# Interface replacements in an antibody Fv modelled against a PASTA domain-containing protein

The starting design is an antibody Fv that sits across strands and adjoining loops of a PASTA domain-containing protein from Clostridia. All structures and binding outcomes here are computational estimates, and none has been measured.

Target sequence: MSEVLPYLEAQKDNVKEEDEKKDVEVPNIEGLTIEEAKKKLKKINLDLEIENEKDIVNTDIITRQIPKSGIKVKEGTKIMANV

Starting design: VH: QVQLVQSGAEVKKPGASVKVSCKASGYDFTDYRMSWVRQAPGQGLEWMGVIGRSGSTEYAQKLQGRVTMTTDTSTSTAYMELRSLRSDDTAVYYCARPQFGIHFVWGQGTTVTVSS VL: DIQMTQSPSSLSASVGDRVTITCRASEDISNKLSWYQQKPGKAPKLLIYAAYILDTGVPSRFSGSGSGTDFTLTISSLQPEDFATYYCQQYYSSTTFGQGTKLEIK

Numbering runs sequentially along each chain and follows no antibody scheme.

Heavy-chain F100 rests against target I50, E51, M80 and A81. In the same loop, CDR-H3, heavy-chain I102 meets target M80, while heavy-chain Q99 and F104 meet target I66. Light-chain Y49 and I53 extend this packing to target P67 and V73, and light-chain Y52 hydrogen-bonds to target T77 and the K74 backbone.

Heavy-chain D31, R33 and R53 form salt bridges with target R64, E51 and E53, respectively, and light-chain K32 pairs with target E49. Each design below is made from the best one so far, called the parent.

## Design 1

With heavy-chain D31→E, Y32→L, R53→P and F100→I, the binder likely ranks far below the parent. In the parent, heavy-chain D31 and Y32 engage target R64, heavy-chain R53 pairs with target E53, and heavy-chain F100 covers the patch around target M80. The variant cannot be placed reliably. Losing two aromatic rings and a salt bridge is a plausible cause, although their effects cannot be separated.

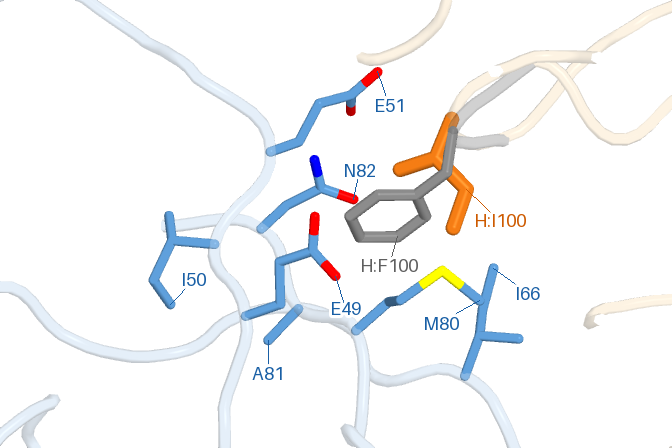
Heavy-chain F100→I is shown with the old side chain in gray, the new one in orange, and target residues including I50, E51 and M80 in blue. In every panel, a dashed line is a polar contact in that particular model; some don't hold up in repeat predictions, and the text doesn't count them.

## Design 2

Versus the parent, the variant with heavy-chain Y32→F and light-chain Y49→R and I53→L is probably a much weaker binder. Its position on the target is uncertain. Light-chain Y49, a framework residue, originally lies against target I66, P67 and M80. Arginine would bring a charge to this nonpolar surface, which may matter more than the two conservative replacements.

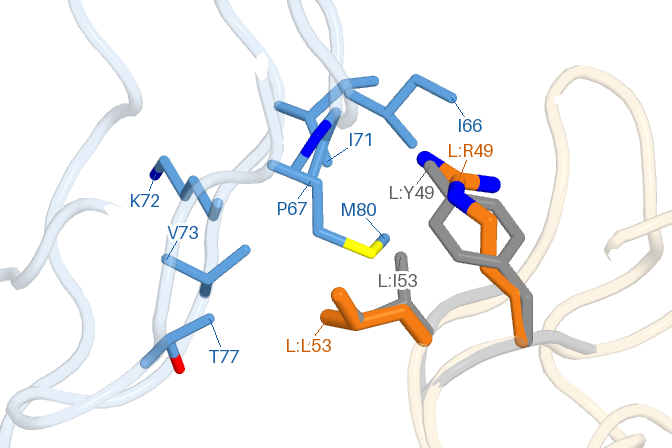
Light-chain Y49→R and I53→L appear with target I66, P67, V73 and M80.

## Design 3

After heavy-chain Y32→F and light-chain Y52→N and I53→V, binding is predicted to deteriorate. No dependable arrangement of the complex emerges. Asparagine may be too short to reproduce the hydrogen bonds from light-chain Y52 to target K74 and T77, and valine offers target P67 and V73 less surface than isoleucine.

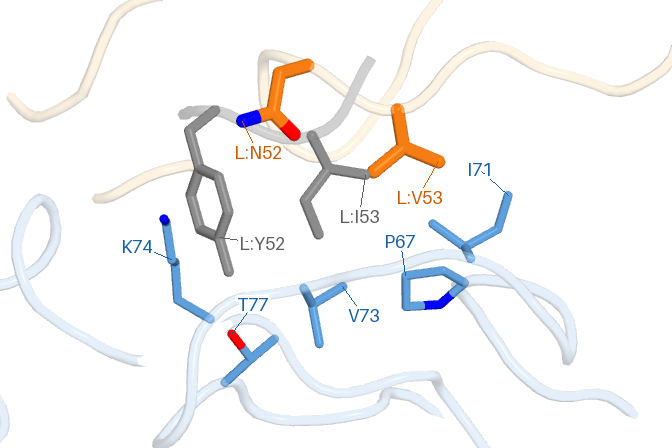
Light-chain I53→V and Y52→N appear with target P67, V73, K74 and T77.

## Design 4

For heavy-chain Y32→Q and F104→V with light-chain Y52→H, the prediction is a large setback. The original rings lie against target R64, I66 and K74, respectively. The new contacts cannot be assigned, but removing or shrinking these rings could loosen packing across the site.

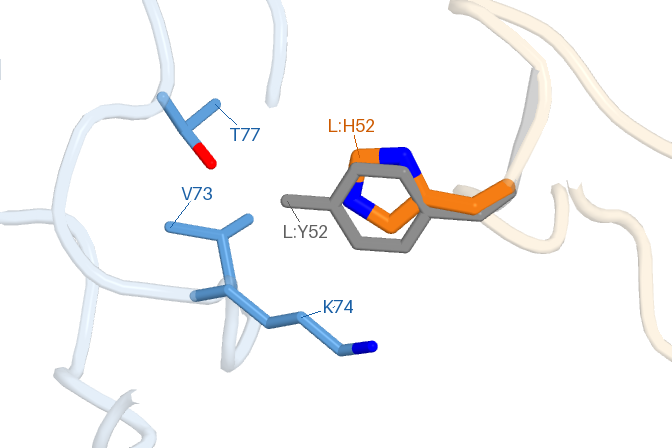
Light-chain Y52→H appears with target V73, K74 and T77.

## Design 5

With heavy-chain Y32→F, R33→P and F100→L, the binder likely ranks far below the parent. The model gives no trustworthy placement. Proline cannot keep the salt bridge to target E51 and may distort CDR-H1, while leucine lacks the flat face that phenylalanine presents to the patch around target M80.

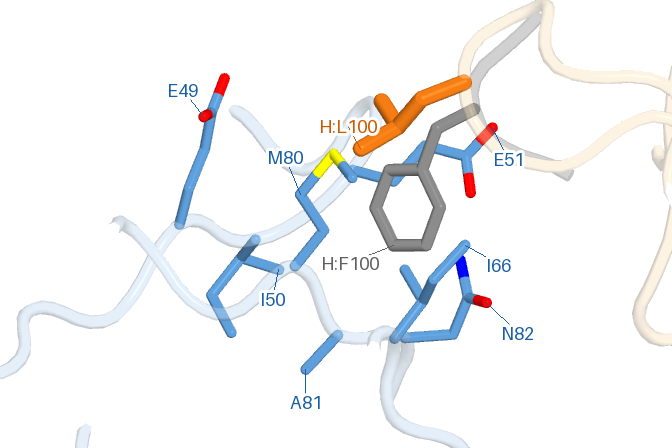
Heavy-chain F100→L appears with target I50, E51, M80 and A81.

## Design 6

Versus the parent, the variant with heavy-chain S54→T and Q99→E and light-chain N31→S and Y91→R is probably the stronger binder. Heavy-chain E99 keeps glutamine's packing against target I66 and adds a salt bridge to target R64. Light-chain R91 pairs with target E49, whereas the tyrosine has no lasting contact.

Heavy-chain T54 only grazes target E53, light-chain S31 stays unengaged, and light-chain I53 loses its contact with target P67. The new charge pairs are the likeliest source of the gain, though neither is tested alone. All four replacements are carried forward.

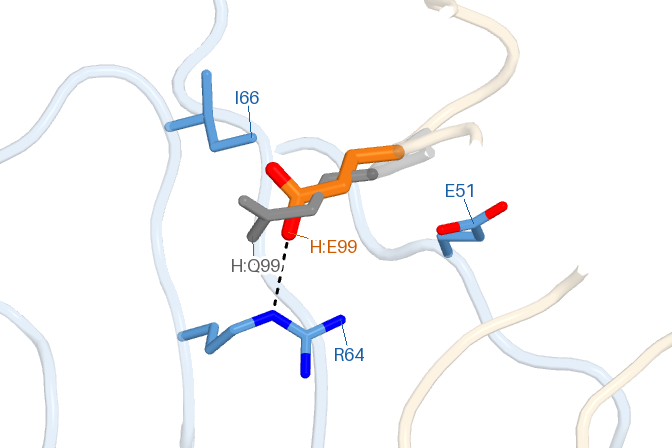
Heavy-chain Q99→E appears with target E51, R64 and I66.

## Design 7

After heavy-chain D31→I and R53→M and light-chain Y49→F, predicted binding deteriorates sharply. In this parent, heavy-chain D31 only brushes target R64, heavy-chain R53 makes a backbone hydrogen bond with target E53, and light-chain Y49 covers target I66 and M80. The variant has no reliable placement. Every replacement removes polar groups, but the parent's contacts do not readily explain so large a loss.

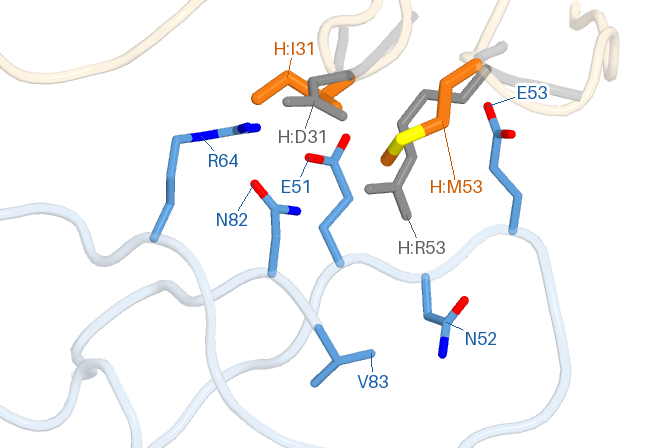
Heavy-chain R53→M and D31→I appear with target E51, E53 and R64.

## Design 8

For heavy-chain R33→Y and P98→T with light-chain D55→Q, the prediction is a large improvement. Heavy-chain position 33 trades salt bridges with target E51 and E53 for tyrosine packing against E51. The other two positions make no persistent target contact before or after.

Elsewhere, heavy-chain D31 regains its salt bridge to target R64, and heavy-chain F100 gains packing against target E49 and I50. The loops may therefore seat better as a whole, outweighing the lost charge pairs. All three replacements pass into the new parent.

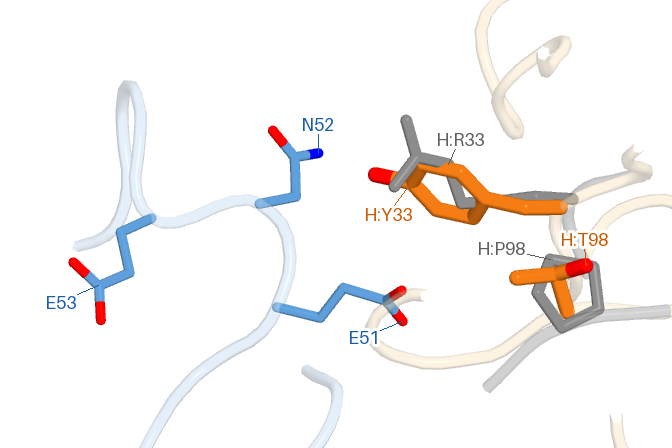
Heavy-chain R33→Y and P98→T appear with target E51, N52 and E53.

## Design 9

With heavy-chain D31→S and E99→Q and light-chain S94→P, the binder likely ranks below the parent. Heavy-chain S31 keeps the backbone hydrogen bond to target R64, and heavy-chain Q99 still touches target I66. However, both salt bridges to target R64 disappear, as does the glutamate's hydrogen bond to target N82. Light-chain position 94 stays out of steady contact, so the lost charge pairing is the simplest explanation.

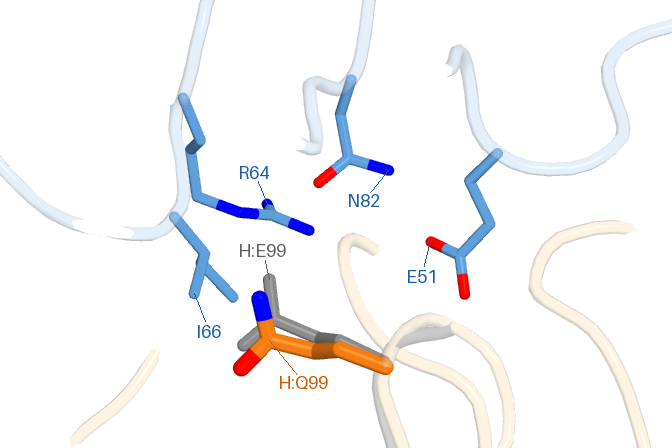
Heavy-chain E99→Q appears with target R64, I66 and N82.

## Design 10

Versus the parent, the heavy-chain D31→N, R53→F and E99→V variant is probably a much weaker binder. Heavy-chain N31 retains the backbone hydrogen bond to target R64, and heavy-chain V99 lies against target R64 and I66, but neither supplies a negative charge. Heavy-chain F53 removes a positive charge near target R64 without finding a contact of its own. The Fv shifts, and heavy-chain F100 leaves target I66. Nonpolar contact appears to be a poor substitute for the salt bridges.

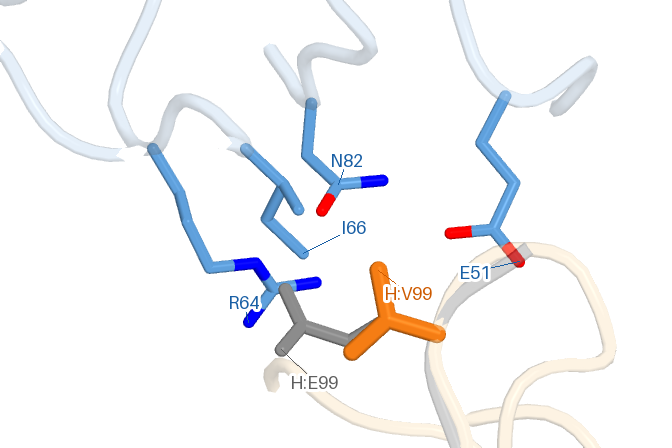
Heavy-chain E99→V appears with target R64, I66 and N82.

## Design 11

After heavy-chain M34→T and G52→K and light-chain S93→G, binding is predicted to improve. None of these positions touches the target consistently, before or after. The neighbouring heavy-chain R53 gains a salt bridge to target E51, while heavy-chain F100 loses contact with target I66. The benefit may be indirect, through loop positioning, but the contacts do not reveal which replacement is responsible. All three are retained.

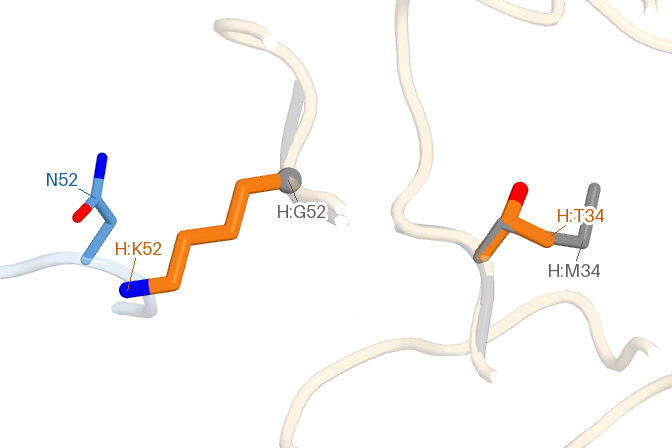
Heavy-chain G52→K and M34→T appear with target N52.

## Design 12

For heavy-chain D31→S and E99→Q with light-chain R91→Y, the prediction is a large setback. Heavy-chain S31 and Q99 hydrogen-bond to target R64 and N82, respectively, but the salt bridges to R64 are gone. Light-chain Y91 gives up the pairing with target E49, and heavy-chain R53 loses its hydrogen bond to target N82. Neutral hydrogen bonds seem unable to make up for the missing charge pairs.

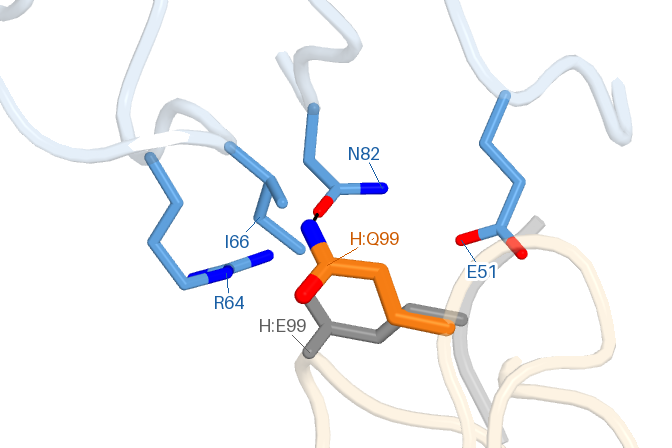
Heavy-chain E99→Q appears with target E51, R64, I66 and N82.

## Design 13

With heavy-chain D31→N, Y32→F and F100→V and light-chain Y52→H, the binder likely ranks far below the parent. Its bound geometry is unresolved. The first two replacements remove a charge and a hydroxyl from residues that engage target R64. Valine is probably too small to span target E49, I50, E51, M80 and A81 as phenylalanine does, and histidine may not reach target K74 and T77.

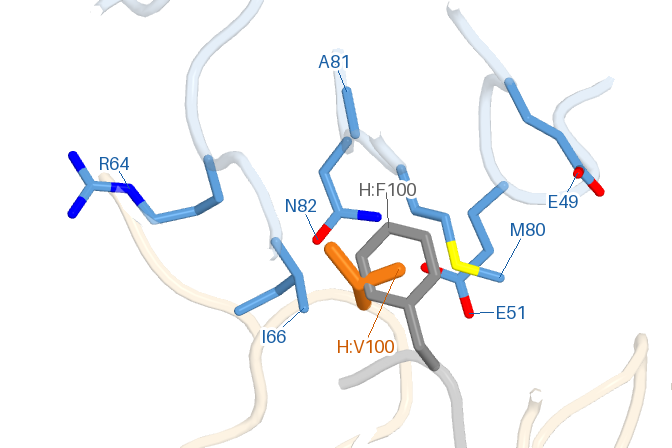
Heavy-chain F100→V appears with target E49, E51, M80 and A81.

## Design 14

Versus the parent, the heavy-chain Y33→R, R53→K, F100→A and I102→V variant is probably a far weaker binder. It cannot be positioned with confidence. In the parent, heavy-chain Y33 and R53 both engage target E51, while heavy-chain F100 and I102 share target M80. Arginine and lysine could in principle pair with the glutamate, but alanine and valine would remove much of the packing around the methionine.

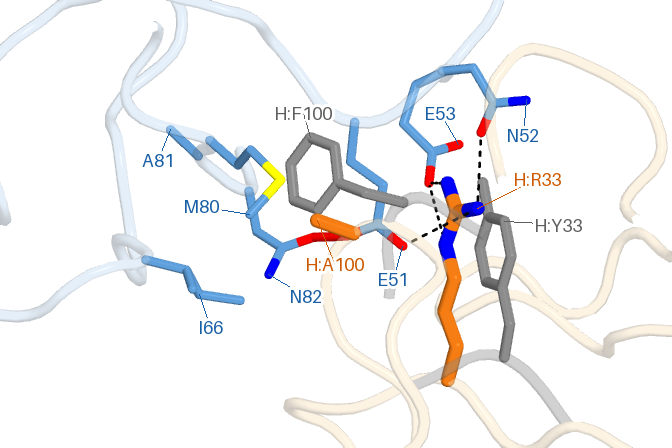
Heavy-chain F100→A and Y33→R appear with target E51, E53, M80 and A81.

## Design 15

After heavy-chain E99→Q and light-chain R91→Y and Y92→K, predicted binding deteriorates greatly. Heavy-chain Q99 preserves contacts with target I66 and N82 but not the salt bridge to target R64. Light-chain Y91 forfeits the bridge to target E49, and light-chain K92 finds no regular partner. The Fv moves, with heavy-chain D31 gaining packing against target R64 and heavy-chain R53 losing its bonds to target E51 and N82. A positive charge one position along apparently cannot stand in for light-chain R91.

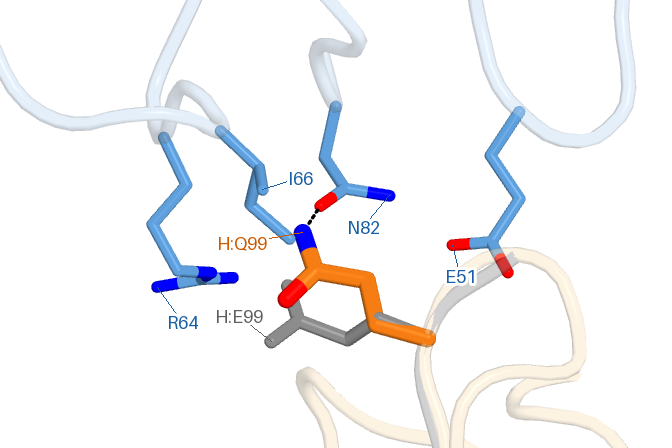
Heavy-chain E99→Q appears with target E51, R64, I66 and N82.

## Design 16

For heavy-chain E99→K and F100→Y with light-chain Y49→L, the prediction is a large setback. The modelled complex is too uncertain to give new contacts. Lysine would put a like charge beside target R64 in place of a salt bridge. The added hydroxyl at heavy-chain position 100 may be hard to accommodate, and leucine may cover target I66 and M80 less well than tyrosine.

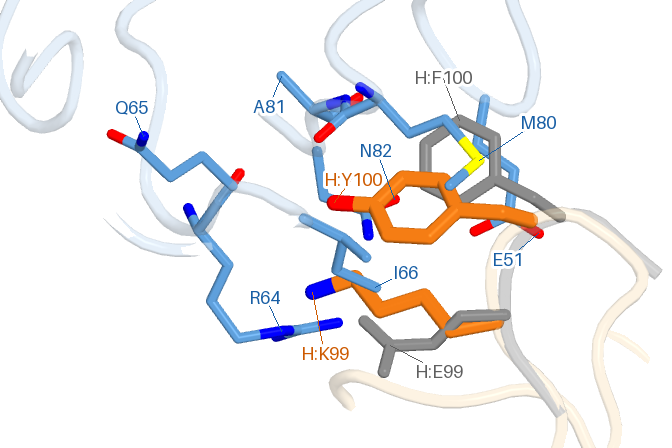
Heavy-chain F100→Y and E99→K appear with target R64, I66, M80 and N82.

## Design 17

With heavy-chain Y33→H and F100→L and light-chain R91→Q, the binder likely ranks far below the parent. No well-defined placement results. Both heavy-chain residues originally lie against target E51, and their smaller replacements may fit less closely. Glutamine also lacks the charge with which light-chain R91 pairs with target E49.

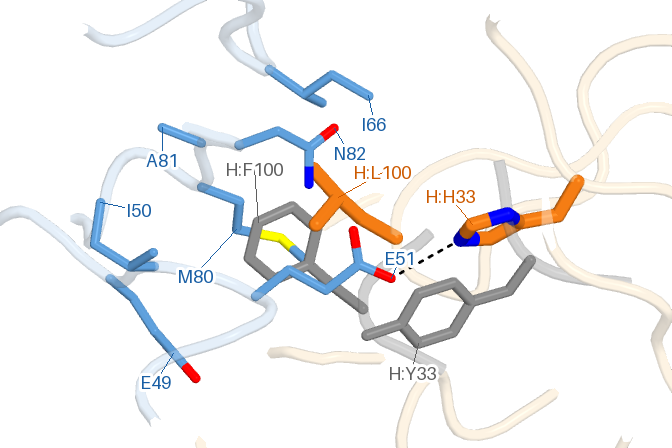
Heavy-chain F100→L and Y33→H appear with target E49, I50, E51 and M80.

## Design 18

Versus the parent, the heavy-chain D31→S, E99→F and I102→T variant is probably a much weaker binder. The Fv repositions, and heavy-chain F99 spreads over target E51, I66, M80, A81 and N82. Both salt bridges to target R64 vanish, and heavy-chain S31 makes its backbone hydrogen bond with target N82 instead. Heavy-chain T102 loses contact with target M80, and heavy-chain R53 no longer bonds to target N82. Even broad new packing does not appear to repay these losses.

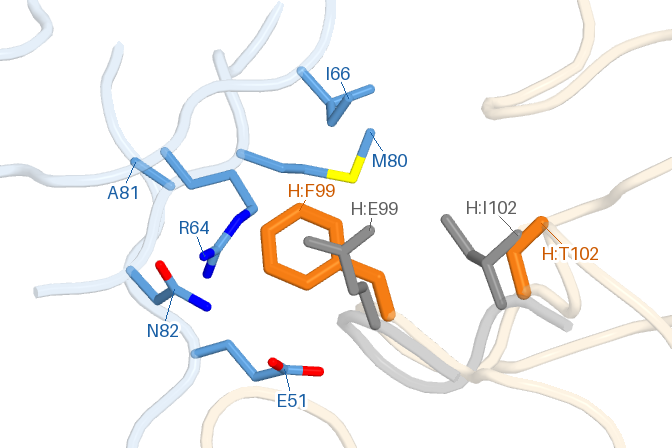
Heavy-chain E99→F and I102→T appear with target R64, I66, M80 and N82.

## The resulting design

Design 11 is the best overall and is predicted to bind far better than the starting design, with a confidently modelled interface. It carries heavy-chain R33→Y, M34→T, G52→K, S54→T, P98→T and Q99→E, together with light-chain N31→S, D55→Q, Y91→R and S93→G.

Final design: VH: QVQLVQSGAEVKKPGASVKVSCKASGYDFTDYYTSWVRQAPGQGLEWMGVIKRTGSTEYAQKLQGRVTMTTDTSTSTAYMELRSLRSDDTAVYYCARTEFGIHFVWGQGTTVTVSS VL: DIQMTQSPSSLSASVGDRVTITCRASEDISSKLSWYQQKPGKAPKLLIYAAYILQTGVPSRFSGSGSGTDFTLTISSLQPEDFATYYCQQRYGSTTFGQGTKLEIK

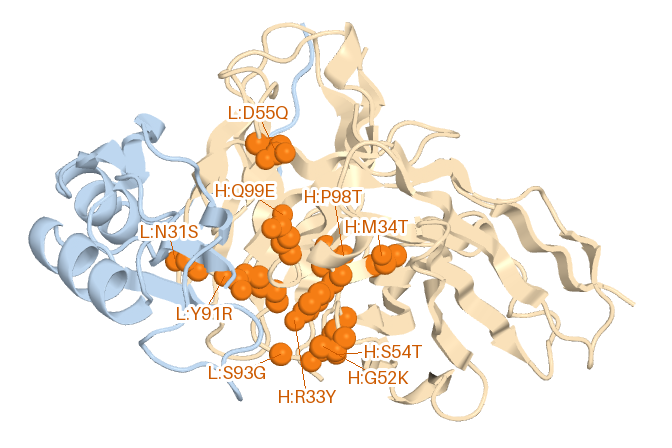
The whole complex is shown with the target in pale blue, the binder in pale orange, and side chains that differ from the start as orange spheres.

## What the target wants from a binder

The predictions favor aromatic and aliphatic packing on the strand surface around target I66 and M80. Heavy-chain F100 makes the broadest contact, supported by heavy-chain I102 and F104 and light-chain Y49. Light-chain I53 covers target P67, and light-chain Y52 offers both packing and hydrogen bonding at target K74 and T77.

Around this patch, they favor well-placed complementary charges. Acidic heavy-chain D31 and E99 pair with target R64, assisted by heavy-chain Y32, while basic light-chain K32 and R91 pair with target E49. Target E51 is met by the ring of heavy-chain Y33 and the charge of heavy-chain R53.

Because replacements always come in groups, preferences at single positions remain inferences. Still, every design that replaces heavy-chain F100, whether with an aliphatic residue or tyrosine, is predicted to bind far worse. The predictions also argue against shrinking the surrounding aromatic residues, placing charge on the nonpolar patch, and giving up heavy-chain D31, heavy-chain E99 or light-chain R91, even where the variant keeps hydrogen bonds or adds packing.